Designing a minibinder against a VOC domain-containing protein from Bacillales

The surface covered by this binder was mostly helical, a patch of leucines bordered by charged and polar side chains. It belonged to our target, a VOC domain-containing protein from Bacillales. Every structure and binding outcome here was computed, and none was measured in an experiment.

The target sequence: MNEQTAEANPMRSESARRKEGFGLTFQVRLVSDLAKSQEYYRDILGCKVDEWGHAERGGMIVILQQAASPEDVRPNAPSQKRPDYPTEWEGPDYGWDTFIHVNWNELELLVEEVRLNGGNIAIEPFLGTHGNWEFKNAYIKDPDGYTLVLGAMRESLR

The starting binder, 92 residues long: GAASGALRVLRFGDDEIEVAADDPYFRLFEVIRQLIEDDPEDVSEEAKRRFREIAEFLRRAKERGGDELTPEEKKELKRLLLELIRELMRDR

Structure prediction before any mutation:
Amino acid sequence: MNEQTAEANPMRSESARRKEGFGLTFQVRLVSDLAKSQEYYRDILGCKVDEWGHAERGGMIVILQQAASPEDVRPNAPSQKRPDYPTEWEGPDYGWDTFIHVNWNELELLVEEVRLNGGNIAIEPFLGTHGNWEFKNAYIKDPDGYTLVLGAMRESLR
Amino acid sequence: GAASGALRVLRFGDDEIEVAADDPYFRLFEVIRQLIEDDPEDVSEEAKRRFREIAEFLRRAKERGGDELTPEEKKELKRLLLELIRELMRDR
Repeated sequence: MNEQTAEANPMRSESARRKEGFGLTFQVRLVSDLAKSQEYYRDILGCKVDEWGHAERGGMIVILQQAASPEDVRPNAPSQKRPDYPTEWEGPDYGWDTFIHVNWNELELLVEEVRLNGGNIAIEPFLGTHGNWEFKNAYIKDPDGYTLVLGAMRESLR
Repeated sequence: GAASGALRVLRFGDDEIEVAADDPYFRLFEVIRQLIEDDPEDVSEEAKRRFREIAEFLRRAKERGGDELTPEEKKELKRLLLELIRELMRDR
């Protein structure tokens, strides 16, 4: 097991020059049970997860933090749809907790990986349009009920 | 859920095996097979080699003569499938 050899680890980016001053941003996620969330990200989502709660897979980096109180764990916060936005999107009235961009051809593969590992597929892959774009999304739920969207988007053919 | 239900036929090499349509192992195998067949030039030779390894594993399990994969065979199949997924997603 080669746990200490982490290629492309953003926490080890001292050798890479940051364009325009800012580096990558990380998602910070308050969770009700840190150990359980570490197991979920490691075993269900296939992430590398360290003892500090840093979870990483490809371009996704999440810092899991134990919430000080259960009341601070608030998945699926409501949002307001934009009534004038030119889309036929019928998605939820509340914000996504995390959107994970995936390659168009790999969405179904990733969904089946999560399913094999015992994850909760809340919404199976579905297609939609947004202006001149097609999208394909699937929703999975983490242990606290946070919605993680696996999504891809491409330009529509004329 | 339960392993009972509609059956699908998976092709590997010159053989076919009947599997439950909703079995997570075979759902994943079928998705990978489709991905490789849809665009074989976009799939690395290492990924193709790993896919053939899984097909051979299934052939040997069929020749064993059991009705279903054993728990040990399922564990090994899972390991092989996950390794293949990582290979399919490596920068190409």

At the start, the binder laid its first and third helices over the target's Leu109, Leu110 and Leu116. Salt bridges joined binder Arg27 to target Glu112, and binder Arg86 to target Glu113. Each candidate was made from the running best and compared with it.

Candidate 1 combined R27G and I85F, and predicted binding was much weaker. In helix 1, Arg27 had lain against target Glu112 and Arg115; in helix 3, Ile85 had rested on target Leu109 and Glu113. No reliable pose emerged. The lost salt bridge, glycine's poor fit in helices or the bulky ring could each have been responsible.

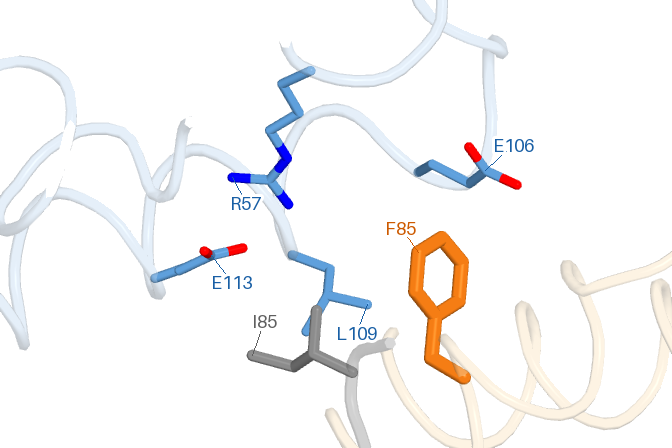
I85F near target Arg57, Glu106, Leu109 and Glu113, with the old side chain gray, the new one orange and the target's residues blue. Here and below, any dashes link polar atoms that lie close in one sampled model; only those that persist from model to model count as bonds in the text.

Candidate 2 carried P24A and M89Y, and predicted binding was about the same. Ala24, in helix 1, gave up proline's contact with target Leu116. Tyr89, in helix 3, covered target Glu106, Leu109 and Leu110 as methionine had, adding a hydrogen bond to Glu113. Gains and losses may have cancelled, and the starting design stayed.

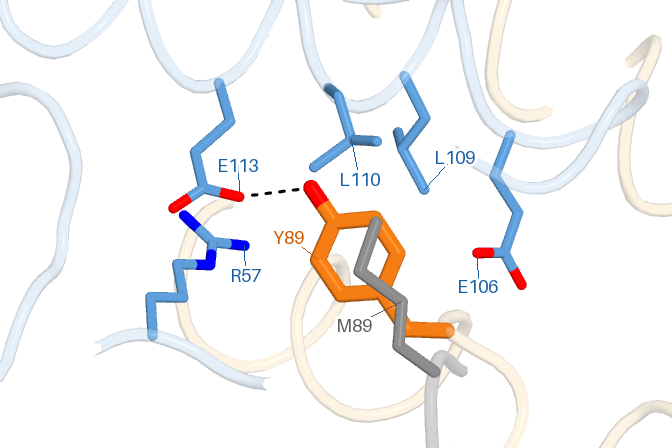
M89Y with target Glu106, Leu109, Leu110 and Glu113.

Candidate 3, Y25F, left predicted binding essentially unchanged and was not kept. Either ring at this helix 1 position leaned on target Leu116, suggesting that the tyrosine hydroxyl contributed little.

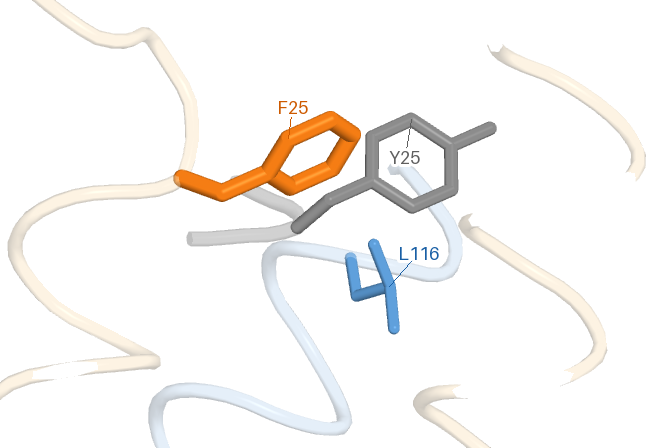
Y25F beside target Leu116.

Candidate 4, M89E, was expected to be a far weaker binder. Methionine had covered target Leu109 and Leu110 next to Glu106, and with glutamate the complex could not be placed confidently. A negative charge probably suited neither the leucines nor their acidic neighbor, whereas the uncharged tyrosine had been accommodated.

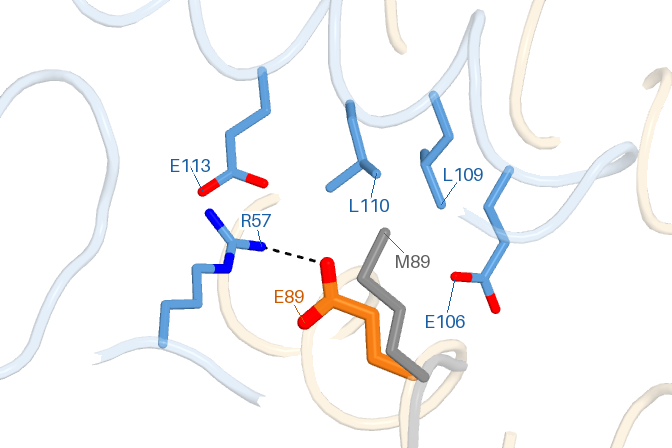
M89E with target Glu106, Leu109, Leu110 and Glu113.

Candidate 5 brought D39N and K48R, and predicted binding was stronger. Neither binder position, 39 in a loop or 48 in helix 2, held a steady target contact before or after. Removing a negative charge may have helped against this acidic surface, but the contacts did not explain the gain. Both mutations entered the running best.

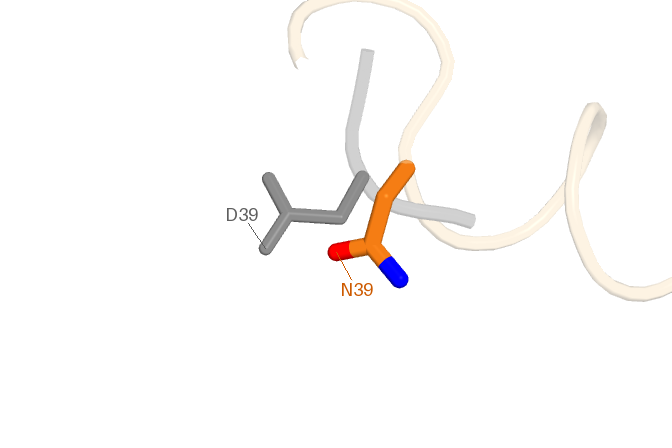
D39N, with no target residue near enough to draw.

Candidate 6, K62A, gave weaker predicted binding. This helix 2 position made no lasting contact with the target as lysine or as alanine. Elsewhere, binder Pro24 and Ile32 actually gained packing against target leucines, so the contacts left the decline unexplained.

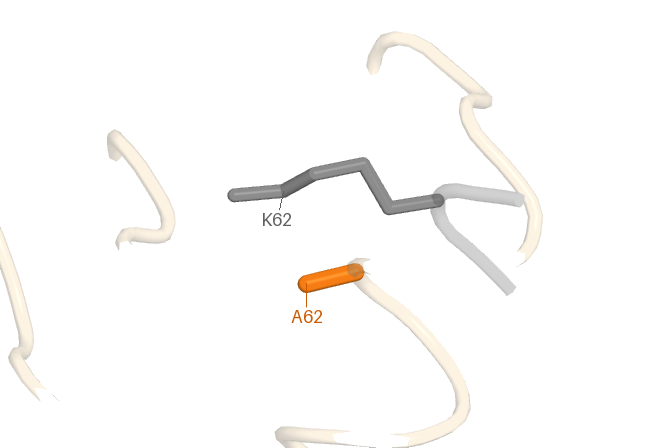
K62A, with no target residue within drawing range.

Candidate 7, I85M, was expected to be a weaker binder. Methionine met target Leu109 and Glu113 just as isoleucine had. Perhaps the longer, more flexible chain fitted less comfortably, although the contacts showed no difference.

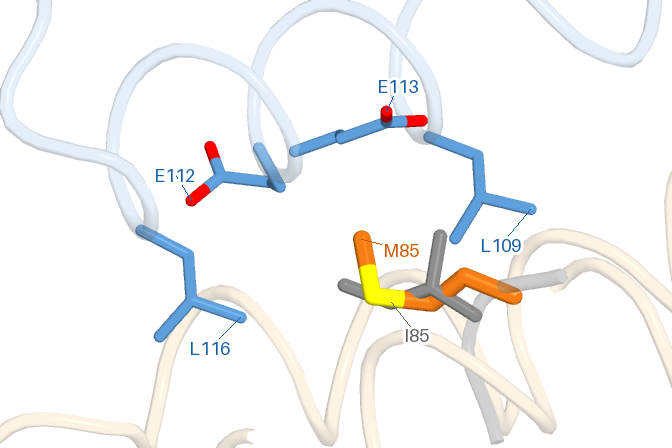
I85M among target Leu109, Glu112, Glu113 and Leu116.

Candidate 8 paired V31A with K75R, with no real change in predicted binding. In helix 1, Ala31 kept valine's contacts with target Glu108 and Leu109 but let go of Glu112. Position 75, in helix 3, formed no steady contact either way. A small residue seemed acceptable at 31, but neither mutation was carried forward.

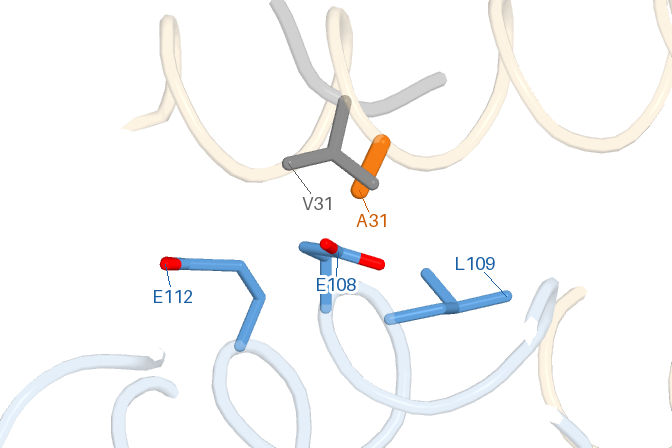
V31A facing target Glu108, Leu109 and Glu112.

Candidate 9 introduced L82R and R86S, and predicted binding was far weaker. In helix 3, Leu82 had sat against target Leu116, and Arg86 against Glu113, close to the like-charged Arg57. The new complex had no dependable pose. Putting a charge on a leucine and removing one beside a glutamate were both plausible causes.

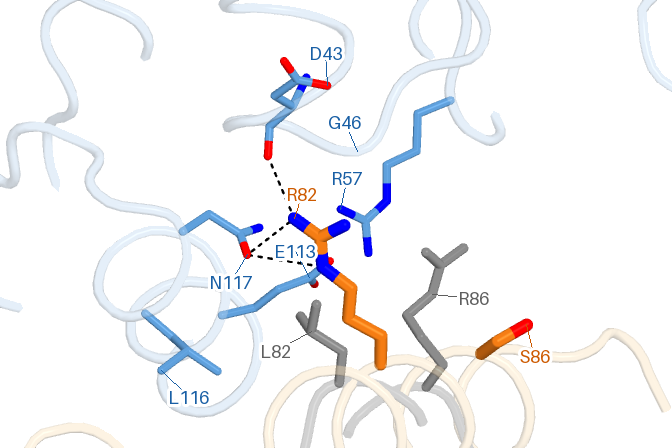
L82R and R86S with target Arg57, Glu113, Leu116 and Asn117.

Candidate 10 had L82Q alone and was expected to be a much weaker binder. Glutamine traded leucine's packing on target Leu116 for a hydrogen bond to Asn117. Binder Arg27 also lost the salt bridge it then made with target Glu124, and binder Leu88 left Leu109. As with arginine, a polar side chain at 82 appeared a poor substitute for a hydrophobic one.

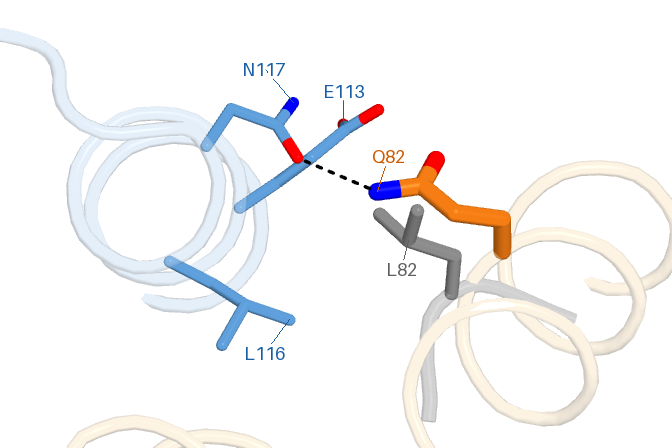
L82Q near target Glu113, Leu116 and Asn117.

Candidate 11 joined L28M with K78R, and predicted binding became much weaker. Leu28 in helix 1 had pressed against target Glu112, and Lys78 in helix 3 against Leu116. Although both mutations preserved the general chemistry, no trustworthy pose remained. Shape may have mattered, but I could not say at which position.

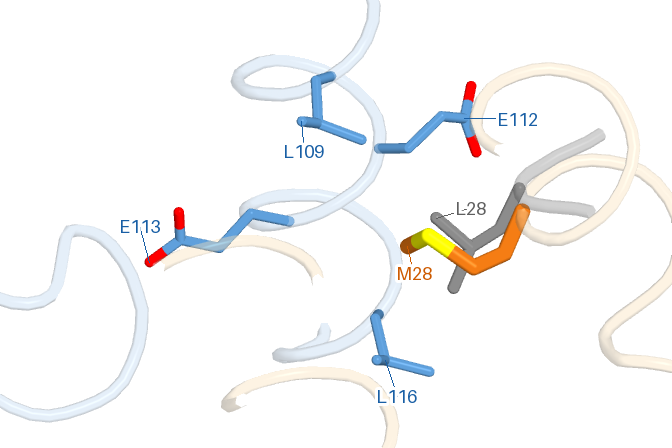
L28M with target Leu109, Glu112, Glu113 and Leu116.

Candidate 12, with I32L and L81V, was expected to be a weaker binder. In helix 1, Leu32 settled against target Leu109, which isoleucine had only grazed. In helix 3, position 81 stayed at the fringe of target Leu116. The contacts offered no explanation, though altered branching might have disturbed the binder's own packing.

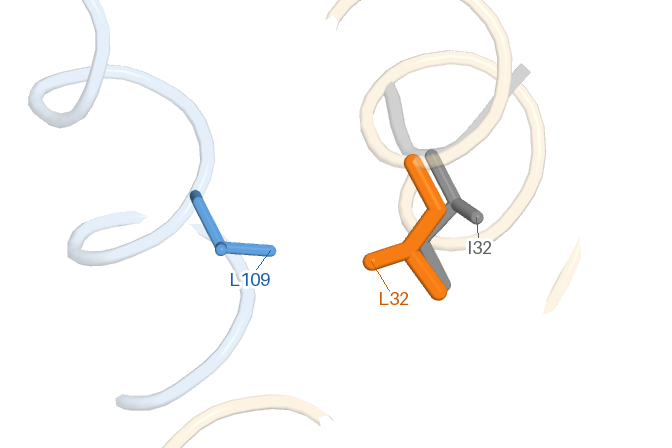
I32L beside target Leu109.

Candidate 13 combined V31L and L88M, and predicted binding was much weaker. Leu31 held target Glu108 and Leu109 but lost Glu112. In helix 3, Met88 merely brushed Glu106 and Leu109, where leucine had packed against Leu109. The bridge from binder Arg27 to target Glu124 also disappeared. Extra bulk at 31 or a looser fit at 88 might have shifted the helices.

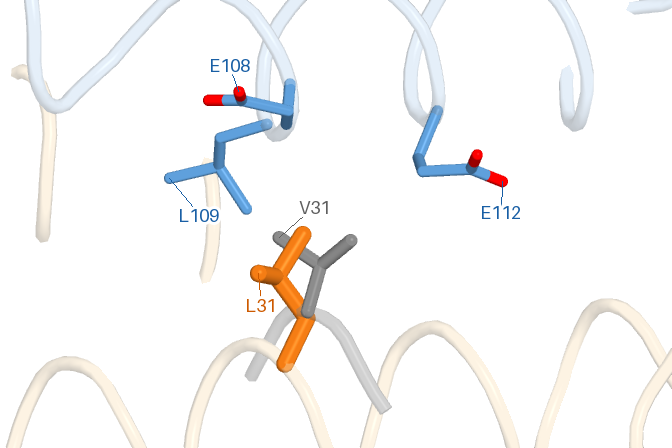
V31L facing target Glu108, Leu109 and Glu112.

Candidate 14, carrying R27L and L28Q, was expected to be a far weaker binder. Leu27 retained none of arginine's contacts with target Glu112, Arg115 and Glu124, while Gln28 moved from Glu112 to Leu116. Binder Val31 and Lys78 also slipped off their target leucines. Together, the mutations seemed to have unseated helix 1.

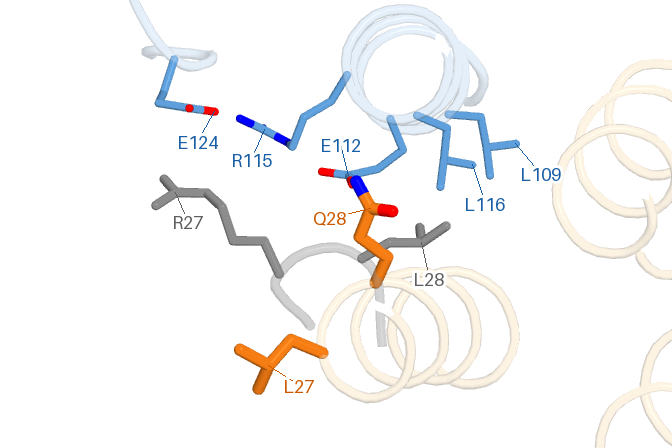
L28Q and R27L with target Leu109, Glu112, Arg115, Leu116 and Glu124.

Candidate 15, L35F, gave stronger predicted binding. In helix 1, leucine had hardly reached target Asn105 and Leu109; phenylalanine packed against both and against Glu106. Binder Asn39 gained a hydrogen bond to target Asn105, while binder Arg27 switched its salt bridge from Glu124 to Glu112. The broad ring probably filled underused space, and this became the running best.

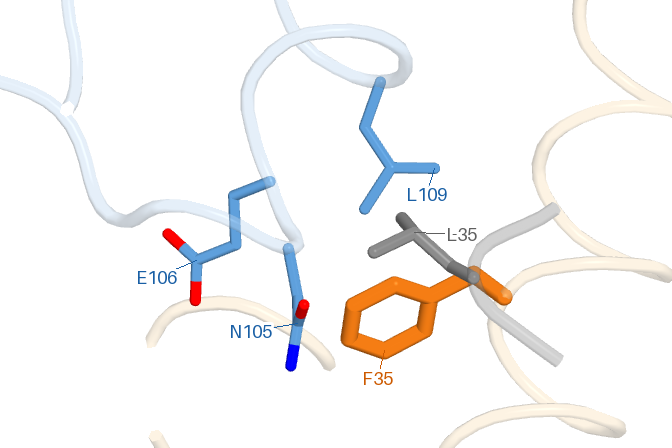
L35F with target Asn105, Glu106 and Leu109, the old binder laid onto the new pose.

Candidate 16 carried R27V and L88M, and predicted binding was far weaker. Val27 still touched target Glu112 but could not form a salt bridge, and Met88, like the leucine before it, only skimmed Leu109. Binder Pro24 and Val31 lost contacts too. Losing the arginine was a likely cause, although L88M had also appeared in an earlier setback.

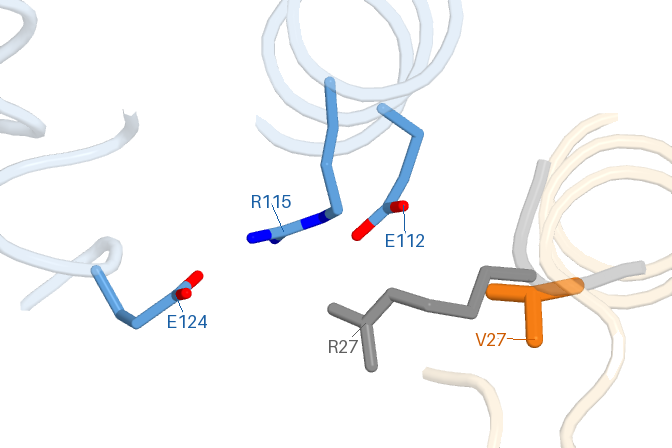
R27V near target Glu112, Arg115 and Glu124.

Candidate 17, with V31A and I85S, was expected to be a stronger binder. Ala31 kept only target Glu112, and Ser85 gave up isoleucine's packing on Glu113, just grazing Leu109. Binder Arg86 gained packing against target Arg57. Smaller side chains may have let the helices settle better, consistent with the poorer results for larger ones at both positions. Neither mutation could take sole credit, and both were kept.

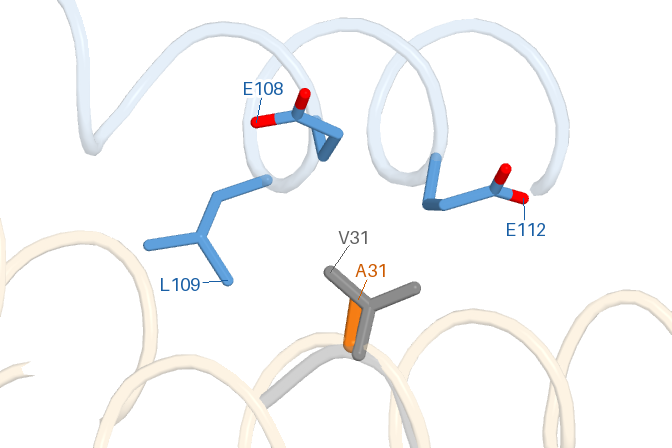
V31A with target Glu108, Leu109 and Glu112.

That last candidate was the best overall, carrying V31A, L35F, D39N, K48R and I85S. Its modelled interface was confident, and its predicted binding was far stronger than that of the starting design.

The final sequence: GAASGALRVLRFGDDEIEVAADDPYFRLFEAIRQFIEDNPEDVSEEARRRFREIAEFLRRAKERGGDELTPEEKKELKRLLLELSRELMRDR

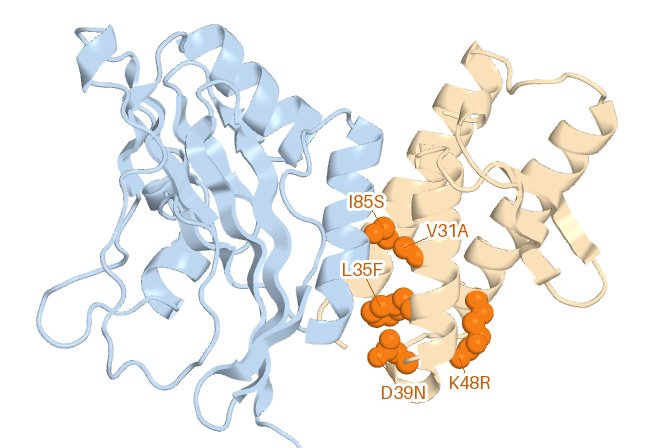
The whole final complex, with the target pale blue, the binder pale orange and the side chains that differ from the start as orange spheres.

So what did this target want? The predictions favored hydrophobic cover for its leucines: binder Leu82 and a ring at 25 on Leu116, Ile32 and Leu88 on Leu109, and a large uncharged residue at 89 over Leu110. The clearest gain from a single mutation was Phe35, lying across target Asn105 and Leu109, with binder Asn39 hydrogen-bonded alongside.

Around that patch, they favored binder arginines facing target glutamates, Arg27 with Glu112 and Arg86 with Glu113, along with keeping Leu28 and Lys78, although these were only ever changed in pairs. Small residues at binder positions 31 and 85 did well together. The things to avoid, by these predictions, were a polar or charged residue at 82, an acid at 89, a longer side chain at 85 and, less certainly, extra bulk at 31 or methionine at 88.